# A nanobody against a 2Fe-2S ferredoxin-type domain

The target was a 2Fe-2S ferredoxin-type domain-containing protein from Myxococcota.

Target sequence: MPTVTFESADGSIKKTVDAPKGGSLADLCDDHEAPIPFSCRSASCATCHIEVLEGAEALLPPEDEELDVLEAIDAAPPRFRLACCAKMKAGAATVRVRAQNDY

Starting nanobody, numbered sequentially along the chain: QVQLQESGGGLVQPGGSLRLSCIASGRTSDIITMGWFRQVPGKERTFVSGIFWDDGSTYYVNSVKGRFTISRDRAKNTVYLQMNSLKPEDTAVYYCAAMLRGEYEDYWGQGTQVTVSS

In silico complex, binder last:
Amino acid sequence: MPTVTFESADGSIKKTVDAPKGGSLADLCDDHEAPIPFSCRSASCATCHIEVLEGAEALLPPEDEELDVLEAIDAAPPRFRLACCAKMKAGAATVRVRAQNDY
Amino acid sequence: QVQLQESGGGLVQPGGSLRLSCIASGRTSDIITMGWFRQVPGKERTFVSGIFWDDGSTYYVNSVKGRFTISRDRAKNTVYLQMNSLKPEDTAVYYCAAMLRGEYEDYWGQGTQVTVSS
Repeated sequence: MPTVTFESADGSIKKTVDAPKGGSLADLCDDHEAPIPFSCRSASCATCHIEVLEGAEALLPPEDEELDVLEAIDAAPPRFRLACCAKMKAGAATVRVRAQNDY
Repeated sequence: QVQLQESGGGLVQPGGSLRLSCIASGRTSDIITMGWFRQVPGKERTFVSGIFWDDGSTYYVNSVKGRFTISRDRAKNTVYLQMNSLKPEDTAVYYCAAMLRGEYEDYWGQGTQVTVSS
């Protein structure tokens, strides 16, 4: 069963959700009140900046807009991603991510 | 523990081509991704390109898209960077990097110099 664990920036809050269809991390956060902050939701800011602690290969490669934002904050994929852009590959395994920002 | 050794750097004229290689040895079965960073003196290393080891999917910083191609040979534990249409702004030390499953630190090679100058 594919799962995603979302952790708050200080690691004090952890939310693990089942993701049987995979999909967008932003949608999973919305559906399950995960502790990842969002602002723009369109790869125009870095509020949803996350570190991928496990399963980096289970996420689709970053696209141009995400790469531009990551480059601007000196964060290299695949360890660092934007949760608003990150999507799970088909047949993905366990993913665990940690927010780099707090609200 | 993984050791990375780059090769293939050199001096080339603008518009020229180079092919970098990086051989991984040691605990290579845990490699998730390999890639290339570059560093200009006095600045931090910046990401250039990466490749996921199992499925071969690739990603590139926009400044090199269409000019650089990353590839891998899993049997040889080697990643390549084909650099075409080189520009003076590509001048840097290029570092091979590897990310291993369960590791929070990346592994780095010692770097290979690429100089693009007329």

All the structures and binding effects here are computed predictions, not measurements, and they could be mistaken.

## Around the CDR loops

The first trial made two substitutions in the nanobody, I32→S in CDR1 and E103→F in CDR3, and the variant scored far below the starting design. I32 had packed against the target's E57, while E103 only grazed the target's R79. The variant could not be placed on the target with confidence, so we have no new contacts to inspect. Serine removes most of a hydrophobic side chain, and phenylalanine puts a large ring where a charge was. Either might have been responsible, and neither was kept.

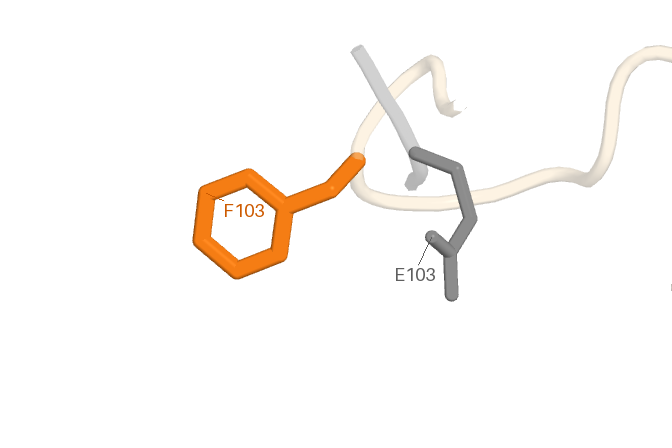
E103→F overlaid on the earlier pose, with no target residue near enough to draw; close-ups show the old side chain in gray, the new one in orange and target residues in blue. Throughout, dashed lines are the polar contacts of just the one model drawn; some don't hold up in repeat predictions, and the text doesn't count them.

Trial 2 paired S57→G with Y59→W, both in CDR2, and was predicted to bind far worse than the starting design. S57 had only brushed the target's P61 and K89, but Y59 had rested against the target's P61, P62 and P77. Proline rings make good partners for the flat face of an aromatic side chain. Tryptophan is aromatic too, yet no reliable pose emerged. Its larger ring may not have fitted, or glycine may have loosened the loop.

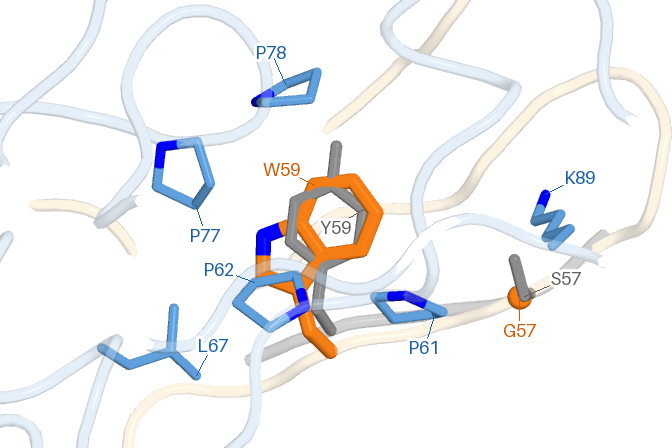
S57→G and Y59→W among the target's P61, P62, L67, P77, P78 and K89.

Trial 3, Y104→T in CDR3, scored above the starting design. The tyrosine had packed on L53, in a strand of the target, and made a backbone hydrogen bond to the target's R79. Threonine gave up the packing and kept the hydrogen bond, which needs no particular side chain. So a contact disappeared and the prediction improved. Perhaps the bulky ring cost the loop more in fit than it returned. With T104, this became the best design so far.

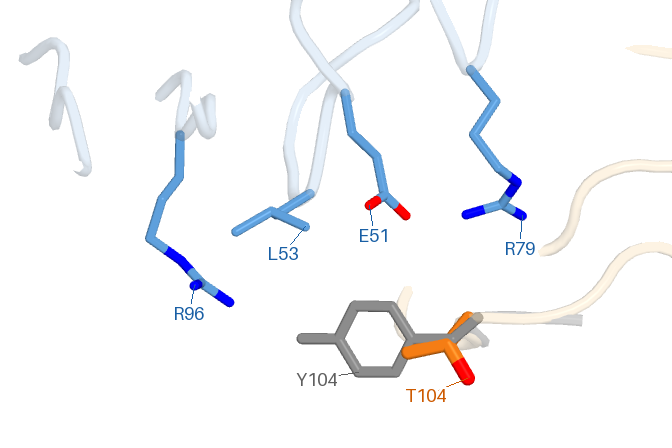
Y104→T beside the target's E51, L53, R79 and R96.

Trial 4 returned to CDR2 with D55→N and Y59→K, and predicted binding was far worse than for the best design so far. D55 had formed a salt bridge with the target's K89, which neutral asparagine cannot do. Lysine, meanwhile, replaced the ring lying on the target's prolines with a flexible, charged chain. No trustworthy pose was found, and with two interactions disturbed at once, we cannot divide the blame.

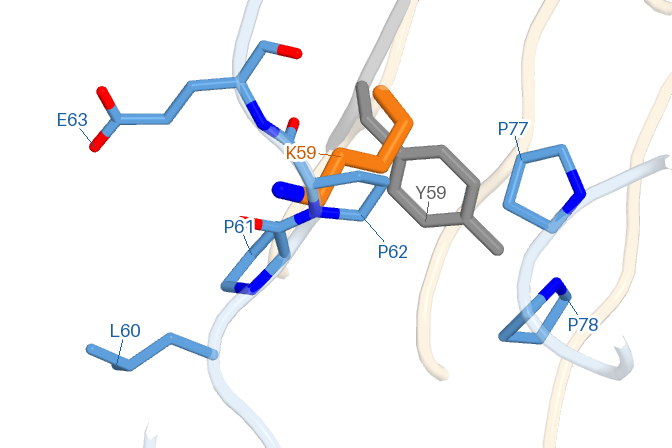
Y59→K overlaid on the earlier pose, near the target's P61, P62, E63, P77 and P78.

Trial 5 made the single substitution I32→V and scored level with the best design so far. Valine, one carbon smaller, packed on the target's E57 just as isoleucine had. That carbon apparently contributed little, and the design stayed as it was.

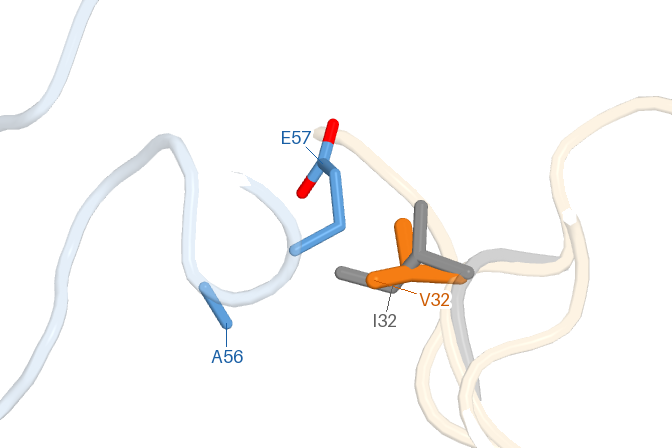
I32→V next to the target's A56 and E57.

Trial 6 introduced T58→W in CDR2 and E103→W in CDR3, and the pair was predicted to bind worse. Position 58 barely reached the target's P61 with either side chain. At 103, the glutamate's backbone hydrogen bond to the target's R79 gave way to a hydrogen bond with the backbone of the target's V52, plus packing on its A56, P78 and R79.

But look at the neighbours. The nanobody's M99 lost its packing on P78 and R79, and T104 lost its backbone hydrogen bond to R79. The new ring seems to have taken its place at their expense, although W58 may also have contributed. Both substitutions were dropped.

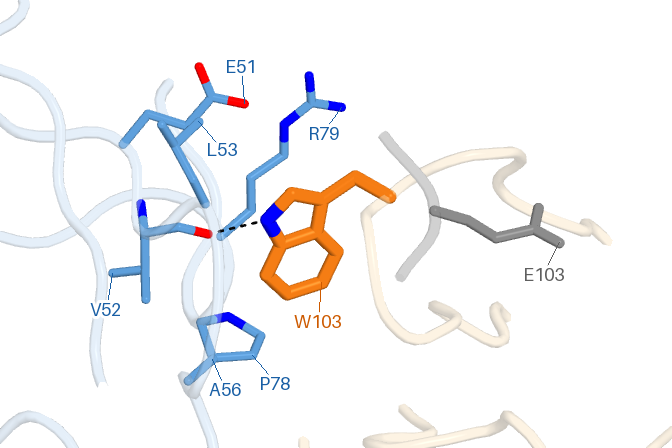
E103→W among the target's V52, L53, A56, P78 and R79.

## CDR1 and the target's P78

Trial 7 combined I32→V with T33→D and scored above the best design so far. Locally, little changed: V32 packed on the target's E57, and D33 packed on the target's P78, as threonine had. The new contacts were in the nanobody's framework, where F47 now reached the target's L67 and A76, hinting at a small shift in how the nanobody sat. Since V32 alone had made no difference, the gain probably came from D33 or from the pairing. Both were carried forward, along with T104.

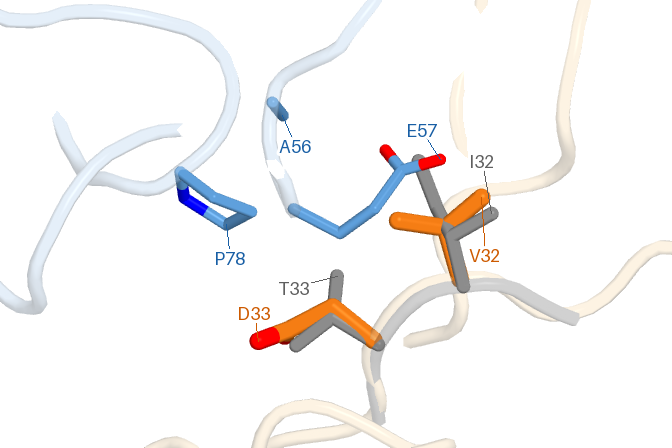
I32→V and T33→D facing the target's A56, E57 and P78.

In trial 8, D33→P was predicted to bind worse. Proline still packed on the target's P78, and the nanobody's F52 picked up the target's A56, but M99 lost its hold on P78. Proline restricts the backbone and has no amide hydrogen to donate, so it may have altered CDR1 enough to disturb the adjacent CDR3.

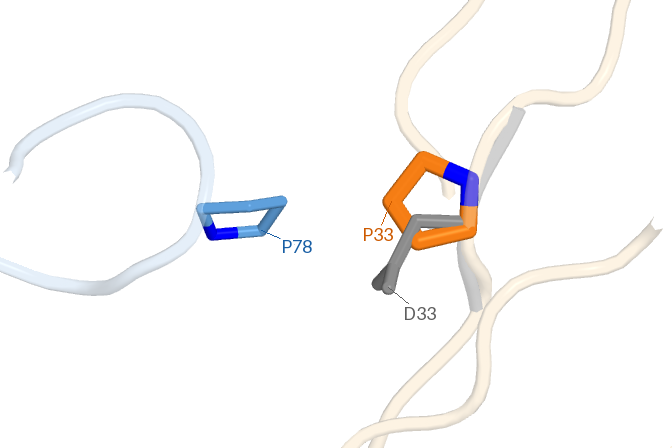
D33→P against the target's P78.

Trial 9 tried D33→I, which scored about the same as the best design so far. Isoleucine spread further than aspartate, touching the target's A56 and E57 as well as P78. Elsewhere, the nanobody's F52 traded the target's P78 for K89, T104 reached the target's L53, and F47 left the target's A76. The nanobody's E44 also moved away from the like-charged D74 of the target. Gains and losses may simply have cancelled, and D33 stayed.

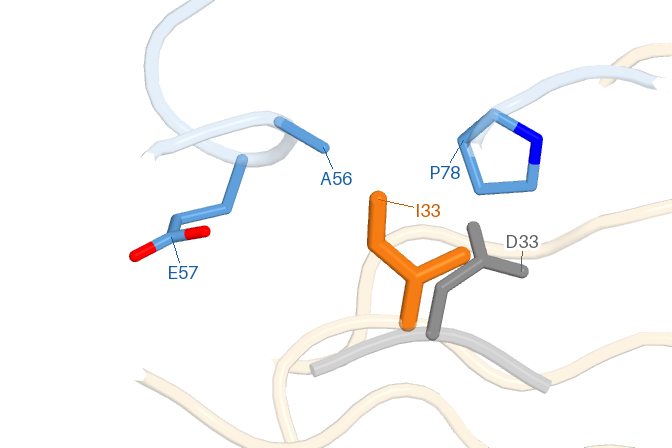
D33→I alongside the target's A56, E57 and P78.

## CDR3, CDR2 and CDR1 around the proline-rich loops

Trial 10, E103→D, left predicted binding essentially unchanged. Both residues made a backbone hydrogen bond to the target's R79. Shortening the side chain while keeping its charge would be expected to matter little when the contact runs through the backbone. E103 was retained.

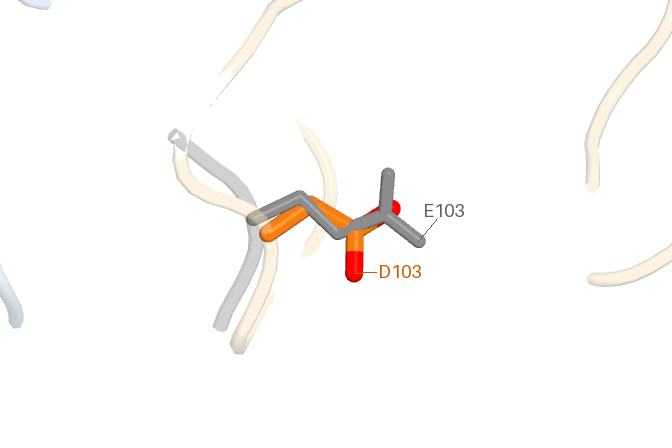
E103→D, with no target residue close enough to be drawn.

Trial 11 made S57→A in CDR2 and also scored on a par with the best design so far. Serine had lain at the fringe of the target's P61 and K89, whereas alanine packed on P61. The nanobody's E44 again drew away from the target's D74. The serine hydroxyl thus looked dispensable, but removing it brought no advantage, so S57 remained.

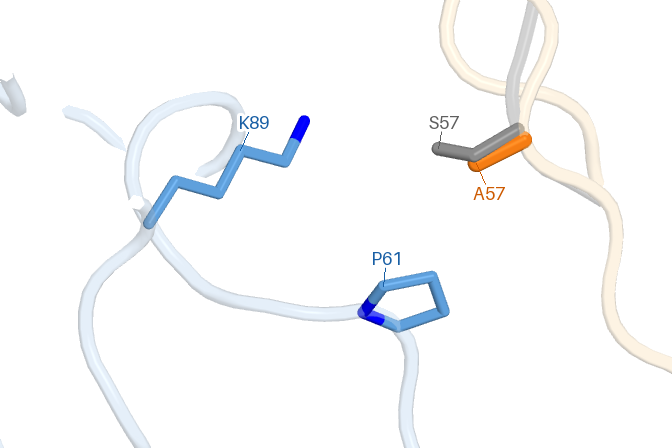
S57→A near the target's P61 and K89.

With D33→N, trial 12 was predicted to bind about as well as the best design so far. Asparagine packed on the target's P78 as aspartate had, while the nanobody's F47 lost the target's A76. These two side chains have nearly the same shape and differ in charge, which suggests that the negative charge was not behind the gain in trial 7. The substitution was not adopted.

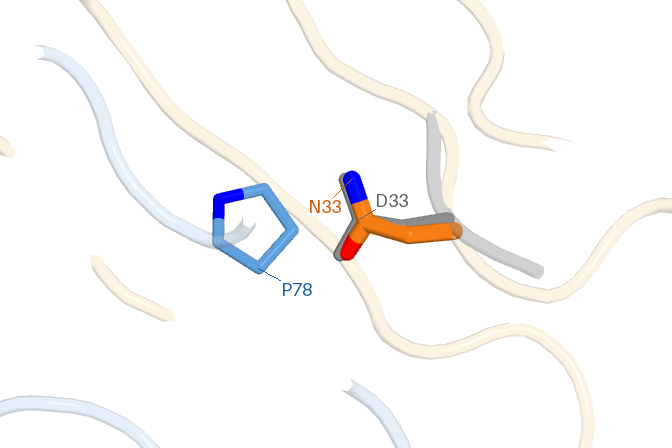
D33→N beside the target's P78.

Trial 13 made Y59→H on its own, and the variant scored far below the best design so far. Tyrosine had spanned the target's P61, P62 and P77, and with histidine the complex had no dependable pose. A smaller, more polar ring probably could not cover those prolines in the same way. This time the loss belonged to position 59 alone, which makes it plausible that replacing Y59 also hurt in trials 2 and 4.

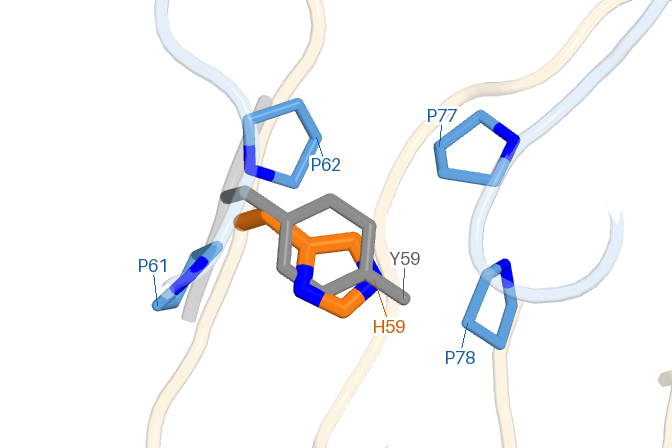
Y59→H among the target's P61, P62, P77 and P78.

Trial 14, T104→R, produced no real change in predicted binding. In the best design so far, threonine only skimmed the target's E51 and R79. Arginine formed a salt bridge with E51, packed on the target's L53 and made a backbone hydrogen bond to R79. It also brought its positive charge close to the target's R79 and R98. Repulsion may have offset the attraction, so a salt bridge has to be judged with its surroundings. T104 stayed.

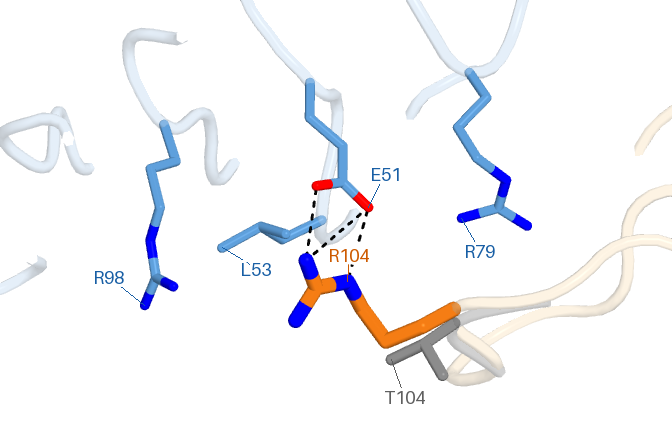
T104→R between the target's E51, L53, R79 and R98.

Trial 15 joined F52→H in CDR2 to M99→Y in CDR3, and was predicted to bind far worse. F52 had packed on the target's E57, P61 and P78. Histidine kept E57 and hydrogen-bonded to the target's K89, but let go of both prolines. M99 had fitted against the target's A56, P78 and R79, and the stiffer tyrosine kept only P78.

Further away, the nanobody's Y59 gained the target's L67, but N62 lost its packing on the target's D64, and E103 lost its backbone hydrogen bond to R79. A new polar contact apparently could not replace so much packing, though the two substitutions cannot be separated here. Neither was kept.

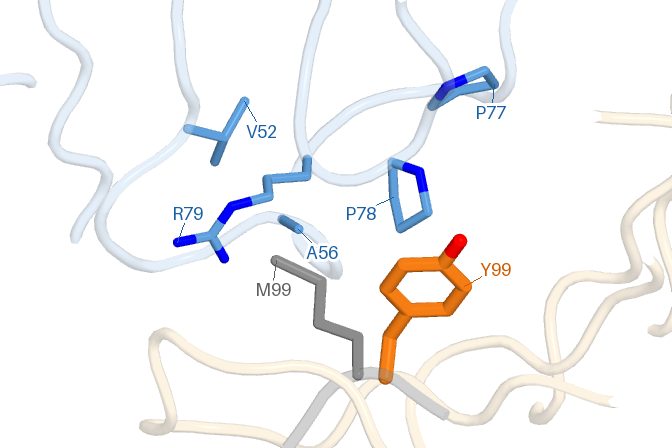
M99→Y near the target's V52, A56, P77, P78 and R79.

Trial 16 changed only that CDR2 position, F52→E, and it scored far below the best design so far. The phenylalanine's packing on the target's E57, P61 and P78 gave way to a complex that could not be modelled with confidence. Glutamate offers little surface for prolines to lie against, and it would have put a negative charge near E57. Together with trial 15, this pointed to a need for a nonpolar ring here.

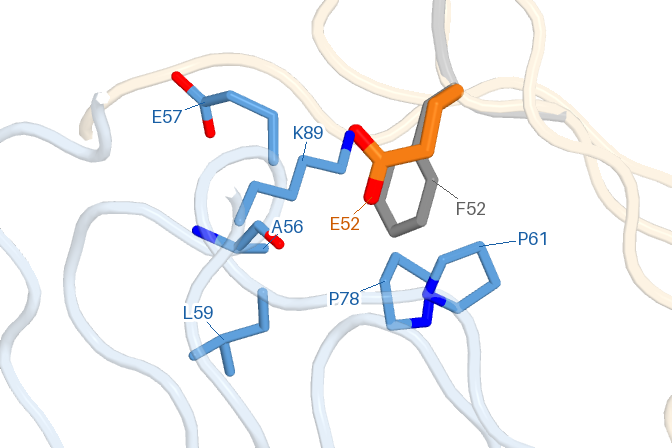
F52→E overlaid on the earlier pose, near the target's A56, E57, L59, P61, P78 and K89.

Trial 17 made D33→H in CDR1 and scored above the best design so far. Histidine packed on the target's P78, as aspartate had. The nanobody's Y59 gained the target's L67, while F47 lost both L67 and A76, and R101 lost a salt bridge with the target's E57. The histidine ring may have sat more favourably against the proline, but the contacts alone do not explain the gain. H33 was kept.

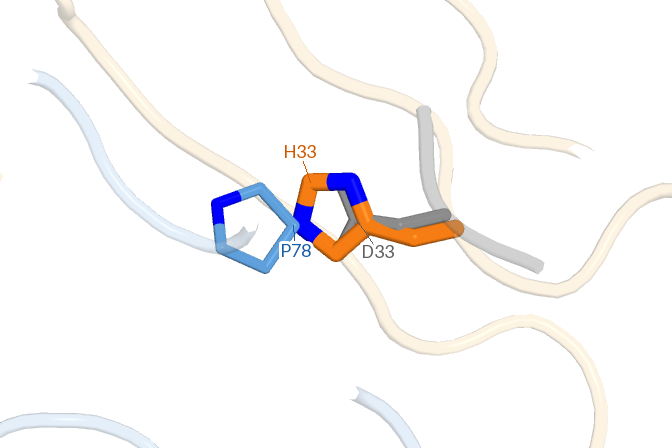
D33→H against the target's P78.

## The whole interface

That variant was the overall best. It carried I32→V, T33→H and Y104→T relative to the start and was predicted to bind far better, with moderate confidence in the modelled interface.

Final nanobody: QVQLQESGGGLVQPGGSLRLSCIASGRTSDIVHMGWFRQVPGKERTFVSGIFWDDGSTYYVNSVKGRFTISRDRAKNTVYLQMNSLKPEDTAVYYCAAMLRGETEDYWGQGTQVTVSS

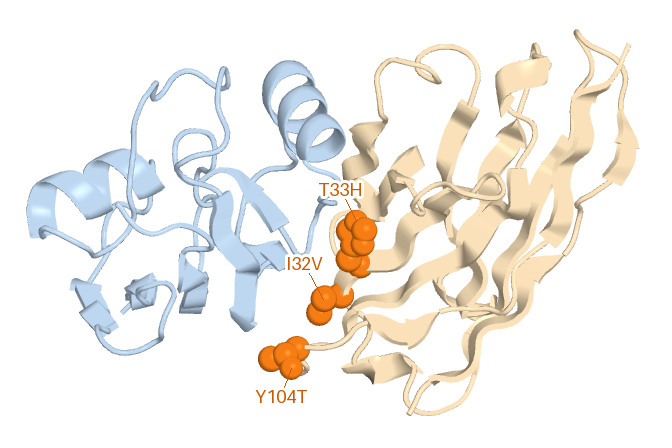
The final complex, with the target in pale blue, the nanobody in pale orange and the side chains that differ from the start as orange spheres.

So what does this target want? The predictions favor nonpolar packing over its prolines: the nanobody's Y59 on P61, P62, P77 and nearby L67, F52 on P61 and P78, and a flexible M99 on A56, P78 and R79. In the framework, F37 and F47 covered the target's A76 and P77.

Polar contacts surrounded that core. The nanobody's D55, K65 and D106 formed salt bridges with the target's K89, D64 and R79, respectively. N62 hydrogen-bonded to the target's D68, and E103 made a backbone hydrogen bond to R79. None of these interactions was removed on its own, so their individual worth is uncertain.

Among the nanobody's adjustable positions, the predictions favor histidine at 33, valine or isoleucine at 32, and threonine over tyrosine at 104, where arginine did about as well as threonine. They argue against replacing Y59, putting polar residues at 52 or placing proline at 33. Large aromatics at 99 or 103 also call for caution, although they were only tried alongside other substitutions.